Side-chain replacements in a minibinder against a CopG family protein

The target is a ribbon-helix-helix protein of the CopG family from Nitrososphaerota.

Target sequence: MPSSYNLPEIVKKEIDELVKSGYYSSKSDVVKDALRYMLSNKKNLRLAAAVGLYKKGEVTLGKAAEIADVSILEFKERLKEYGIKRIIEAESASKMDSAIEKIKSRYG

Starting binder sequence: DELVEDLKLMSFAAAIVYGPAGRRILARFEELERRSKESGEPPDLDEMIDIFASIVEVIAANQ

Structure prediction before any mutation:
Amino acid sequence: MPSSYNLPEIVKKEIDELVKSGYYSSKSDVVKDALRYMLSNKKNLRLAAAVGLYKKGEVTLGKAAEIADVSILEFKERLKEYGIKRIIEAESASKMDSAIEKIKSRYG
Amino acid sequence: DELVEDLKLMSFAAAIVYGPAGRRILARFEELERRSKESGEPPDLDEMIDIFASIVEVIAANQ
């Protein structure tokens, strides 16, 4: 039974063929173009990327909203949905209880 | 480098949108980036392509 053809394997083979055919000069160029296409055409991904940049401290709130192409007010609402809400809630619970900082193990 | 930064952005996005599967992708990227910084070498291209292919799989599974 052919279990050797799954989507990641197919994607890697297509990248190789695009370079081999001369359509792209390098695998790096294929992946870079694909990533830019995905971010340009999937608003949820662009918003999530902006949230990630903001959480990492790489951009201001205003810049993140601009990247996501939404108002600052809307961006704040999306922060709550995508994980900042859980961090805020954990800090609130910590204030009510003694300090609890086991959040590093929640990435599981 | 534009590829590394674009892949980082997508890995963060995946972690936020696609739950545990996305968080595993981000963990793989962060480990790749950590090894690159420790070695002083650029991130391995084949590993970046593997991460990208996994992102595509996760996106397709959640269509």

All structures and outcomes described here are computed predictions, and none has been measured in the laboratory.

The first round combines I16Y/I49E/E57V. In the binder's first helix, I16 lies against target A48, G52 and Y82, while in its third helix I49 meets target K12 and K27, and E57 meets P8. The combination is predicted to be severely damaging, and the starting design remains the parent sequence. The binder shifts, and of the old partners at position 16 the tyrosine keeps only Y82. E49 forms a salt bridge with target K27 but approaches the like-charged D16, and V57 touches target L7 and P8. An oversized ring and charge repulsion are both plausible causes.

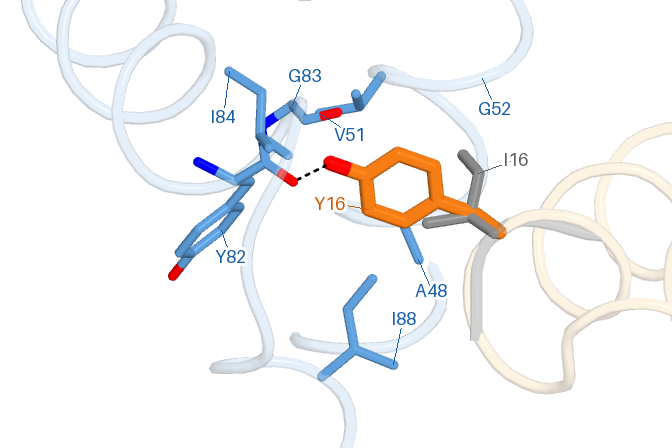
I16Y near target A48, G52 and Y82, with the old binder laid onto the new pose, the old side chain gray, the new one orange and target residues blue. Here and below, any dashes link polar atoms that lie close in one sampled model; only those that persist from model to model count as bonds in the text.

The second round makes the single replacement L9V in the first helix, where the leucine rests on target A49 and L53. It is predicted to be tolerated, with no real gain, so the parent sequence is unchanged. Valine keeps both partners and also reaches target L39, suggesting that a smaller hydrophobic side chain serves this patch equally well.

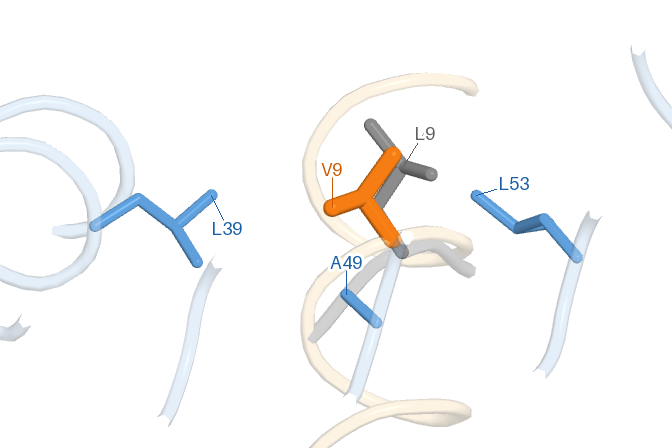
L9V with target L39, A49 and L53.

Round three alters the first helix with D6E/F12Y/I16E. D6 contacts target L35, F12 covers G52 and K56, and I16 adjoins A48, G52 and Y82. The predicted effect is positive, and this variant becomes the parent sequence. E6 retains L35 and forms a salt bridge with target R36, Y12 adds target L53, and E16 stays against A48 and G52 while pairing with target K55. Glutamate probably suits both sites because its methylene groups can cover nonpolar surface while its carboxylate reaches a basic neighbour, although the credit cannot be divided among the replacements.

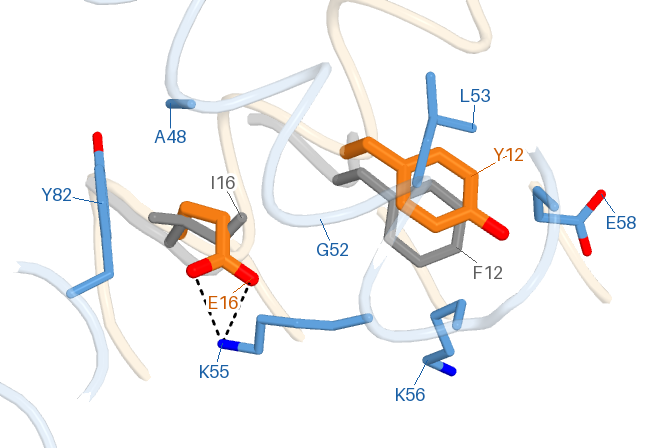
F12Y/I16E with target A48, G52, L53, K55 and K56.

In round four, E30H replaces a glutamate of the second helix that forms a salt bridge with target K56. The change is predicted to be tolerated, leaving the design about level, and is not adopted. Histidine makes no lasting contact with the target, so this ion pair appears to contribute little.

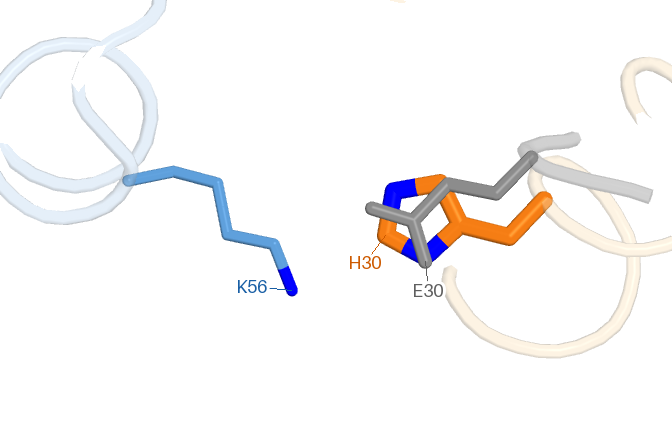
E30H with target K56.

Round five tests A13W, at a first-helix alanine that nestles among target L45, A48 and A49. The predicted effect is strongly negative, and the alanine stays. Tryptophan touches the same residues, so the contacts alone do not explain the loss. Most likely the helices approach too closely here to accommodate an indole ring comfortably.

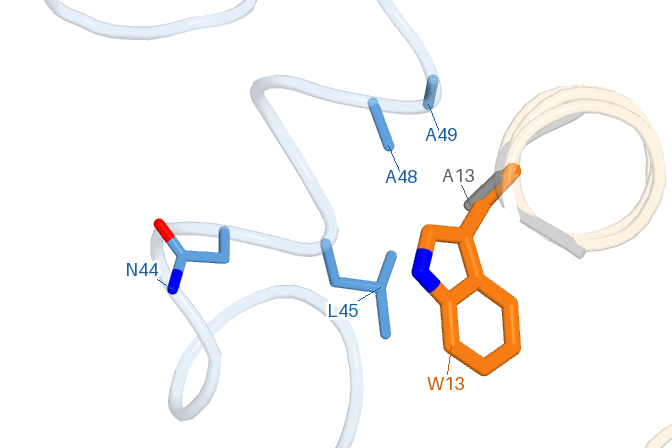
A13W with target L45, A48 and A49.

The sixth round introduces E2Y/E16W/V56W. E2, in the binder's N-terminal loop, pairs with target R36. E16 contacts target A48 and G52 and pairs with K55, and V56, in the third helix, touches target L7 and V11. Together the replacements are predicted to be highly damaging and are discarded. Y2 only grazes R36, W16 lies against target A48, Y82 and R86, and W56 meets target V11 and M38. The salt bridges at positions 2 and 16 are gone, as is the contact of binder A13 with target A48. That contact also vanished in the first round, so a large ring at position 16 may push the helices apart.

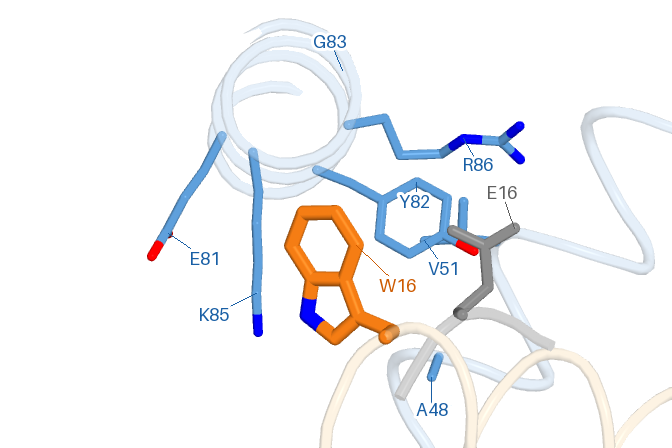
E16W with target A48, Y82 and R86.

K8R, in round seven, exchanges a first-helix lysine that forms a salt bridge with target E58. The replacement is predicted to be tolerated but brings no advantage, and K8 is retained. Arginine lies against target L53 and does not keep the ion pair. Either the new contact offsets the old one or neither matters much.

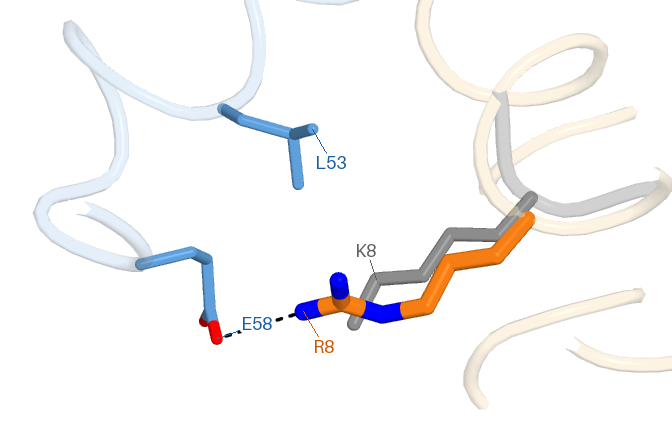
K8R with target L53 and E58.

Round eight brings together L3Y/E6S/I59L. L3, early in the first helix, contacts target S28, V31 and K32, and E6 contacts L35 and pairs with R36. Near the binder's C-terminus, I59 merely brushes target M38. The predicted effect is large and negative, so the parent sequence stands. Y3 loses V31, S6 keeps only L35, and L59 remains in marginal contact with target M38 and L45. The lost hydrophobic contact and the lost salt bridge are the likelier causes.

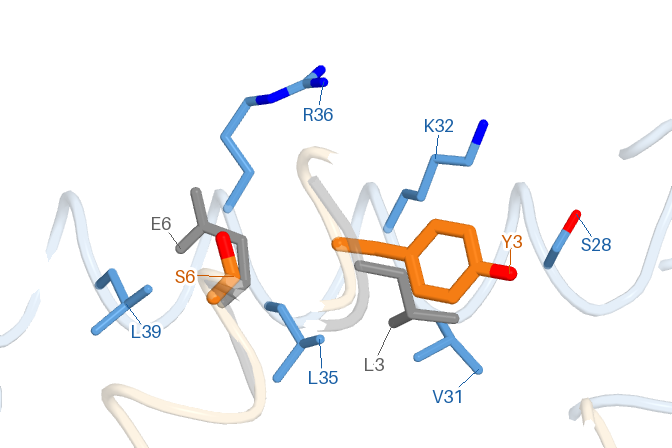
L3Y/E6S with target S28, V31, K32, L35 and R36.

The ninth round makes D1S in the N-terminal loop, where the aspartate has no stable partner on the target. This replacement is predicted to be advantageous and enters the parent sequence. Serine has no stable partner in this model either, and binder A13 loses its contact with target A48, so the contacts do not account for the gain. Removing a charge from an acidic stretch of the binder may play a part.

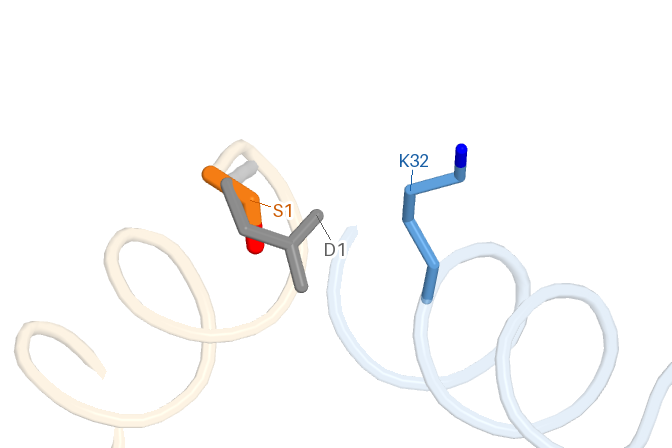
D1S with target K32.

Round ten applies E6I/Y12K/A53M. E6 engages target L35 and R36, Y12 covers G52, L53 and K56, and A53, in the third helix, sits against target P8 and V11. The set is predicted to be severely damaging and is not carried forward. I6 touches target L35, R36 and L39 but cannot form a salt bridge, and M53 extends to target K12. The new lysine at binder position 12 makes no persistent contact, and binder K8 loses its pairing with target E58. The added hydrophobic contacts apparently do not make up for the missing ring and ion pairs.

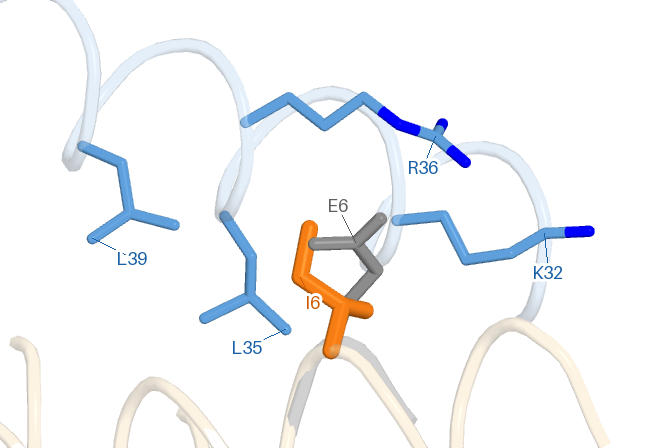
E6I with target L35, R36 and L39, the old binder laid onto the new pose.

In round eleven, E5D/A15G/S54A changes two residues of the first helix and one of the third, none in regular contact with the target. The predicted effect is positive, and all three join the parent sequence. The new residues also stay clear of the target. Elsewhere, binder Y12 gains target E58 and A13 regains A48, while binder E2 loses its salt bridge with target R36. The benefit is presumably indirect, perhaps a small adjustment in how the helices sit, and no one replacement can be credited.

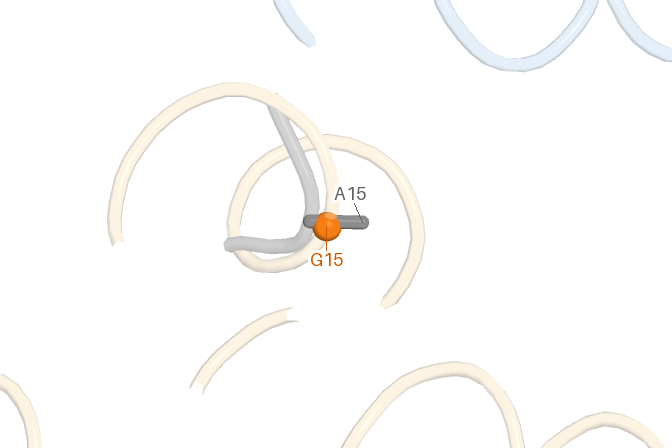
A15G, with no target residue close enough to be drawn.

Round twelve tests M10L in the first helix, where methionine lies among target L35, L39 and L45. The replacement is predicted to be damaging, and M10 is kept. Leucine retains L35 and L45 but exchanges L39 for target M38. As both side chains are hydrophobic, shape is the probable explanation, with the flexible, unbranched methionine fitting this surface better.

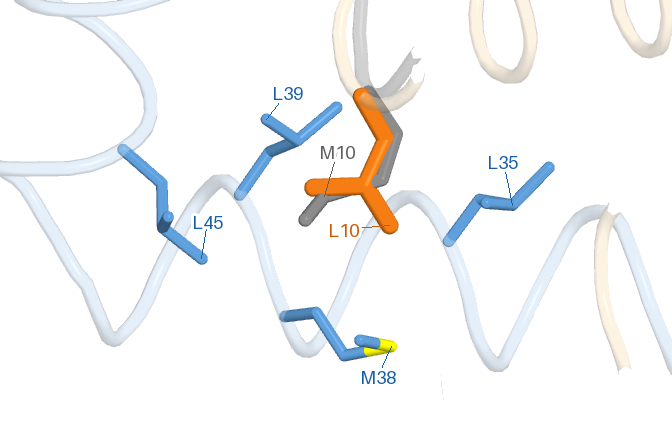
M10L with target L35, M38, L39 and L45.

The thirteenth round combines E6K/Y12E/L45M. E6 touches target L35 and pairs with R36, Y12 spans target G52, L53, K56 and E58, and binder L45, in the third helix, meets target S28. A strongly negative effect is predicted, and the parent sequence is left as it is. K6 contacts only target K32, E12 trades the ring's broad coverage for a salt bridge with target K56, and M45 adds target K27. Reversing the charge beside R36 and removing the aromatic ring could each be costly.

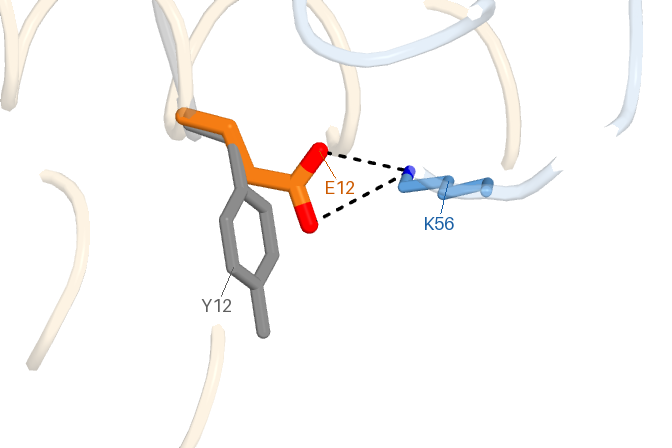
Y12E with target K56, the old binder laid onto the new pose.

Round fourteen introduces L3E/D50N/A53R. L3 rests on target S28, V31 and K32, while in the third helix D50 forms a salt bridge with target K12 and A53 faces P8 and V11. These replacements are predicted to be highly damaging and are rejected. The binder can no longer be placed with confidence, so no new contacts can be described. Putting charges at two nonpolar contact sites while neutralising the partner of K12 is a plausible cause.

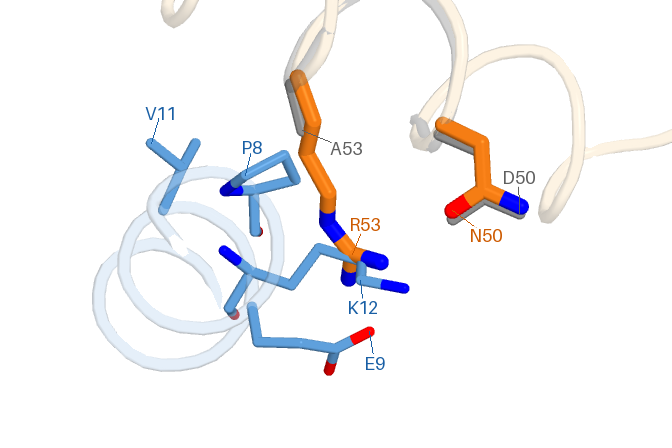
D50N/A53R with target P8, V11 and K12, the variant laid onto the earlier design's pose.

Round fifteen makes Y12E/L26M/V56A. Y12 lies across target G52, L53, K56 and E58, L26 in the second helix only skims target K56, and V56 contacts target V11. The predicted effect is negative and large, and none of the changes is kept. E12 touches target A49, L53 and K56 and pairs with the lysine, but sits close to the like-charged E58. M26 settles against K56, whereas A56 is left almost out of reach of target L7 and V11. Every variant with a charge at position 12 has fared poorly, which points to a need for the ring, though other replacements accompany it each time.

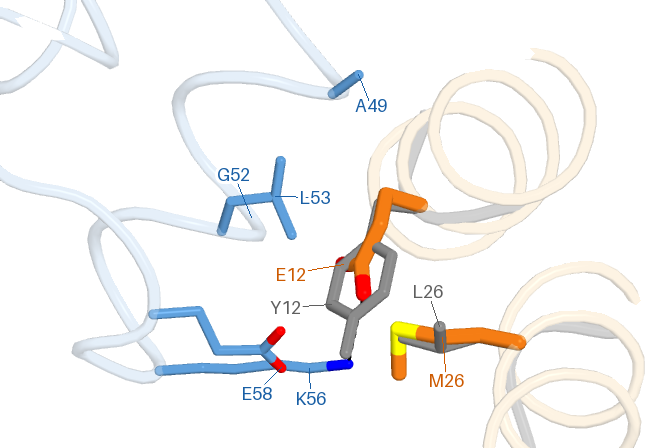
Y12E/L26M with target A49, L53, K56 and E58.

In round sixteen the replacements are L9Q/M10N/E57R. L9 contacts target L39, A49 and I67, M10 contacts L35, L39 and L45, and E57 touches P8. The combination is predicted to be severely damaging, so the parent sequence persists. No reliable arrangement of the complex emerges. The polar amides at positions 9 and 10 probably cannot stand in for hydrophobic side chains on this leucine-rich surface, though R57 may also contribute.

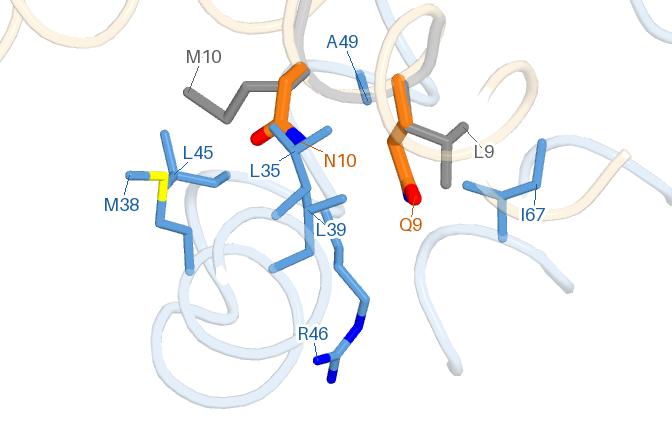
L9Q/M10N with target L35, L39, L45, A49 and I67, the variant laid onto the earlier design's pose.

Round seventeen applies E6N/E16I/A53V. E6 touches target L35 and pairs with R36, E16 lies along A48, G52 and Y82 and pairs with K55, and A53 abuts P8 and V11. The predicted effect is negative, and the variant is set aside. N6 contacts target L35 and L39, and I16 and V53 keep their nonpolar neighbours, but both salt bridges disappear. Binder F52 also loses target V11 and M38, perhaps displaced by the adjacent valine. The result is consistent with the glutamates of round three being useful, without isolating either.

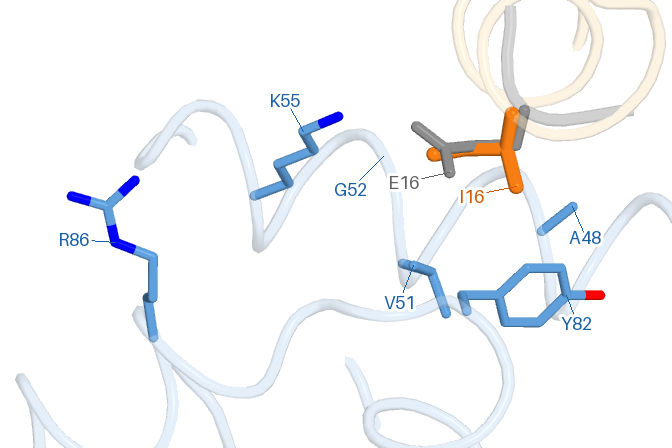
E16I with target A48, G52, K55 and Y82.

The best design overall is the parent sequence established in round eleven, which carries D1S/E5D/D6E/F12Y/A15G/I16E/S54A. It is predicted to be far better than the starting design, and its interface is modelled with confidence. In this model, binder S1 also forms a hydrogen bond with target R36.

Final binder sequence: SELVDELKLMSYAAGEVYGPAGRRILARFEELERRSKESGEPPDLDEMIDIFAAIVEVIAANQ

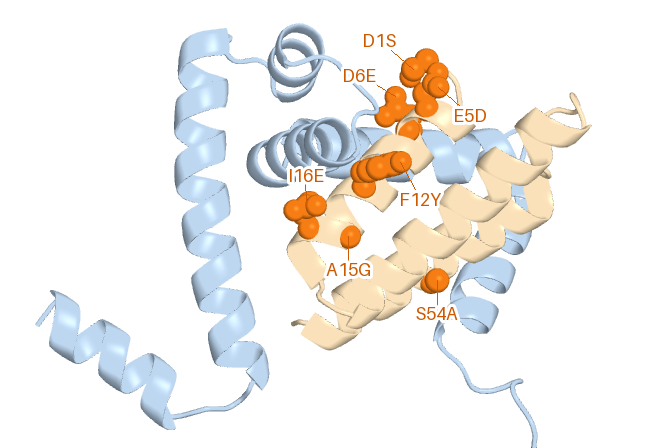
The whole final complex, with the target pale blue, the binder pale orange and the side chains that differ from the start as orange spheres.

Against this target, the predictions favor a closely fitted hydrophobic interface carried by the binder's first and third helices. In the first, they favor leucine at position 3 against target V31, leucine or valine at 9, methionine at 10 among target L35, L39 and L45, and a small alanine at 13. In the third, F52, which was never replaced, spans target V11, I15, V31, A34, L35 and M38, supported by the compact A53 and V56. Around this core, the favored designs have an aromatic ring at position 12 and glutamates at 6 and 16 that reach target R36 and K55, whereas the salt bridges from positions 8 and 30 appear dispensable.

The predictions argue most directly against tryptophan at position 13 and leucine at 10. On the weaker evidence of combined replacements, they also disfavor large rings at 3, 16 and 56, alanine at 56, anything larger than alanine at 53, polar or charged side chains at 3, 9 and 10, a charge at 12, and the loss of the acid at 6.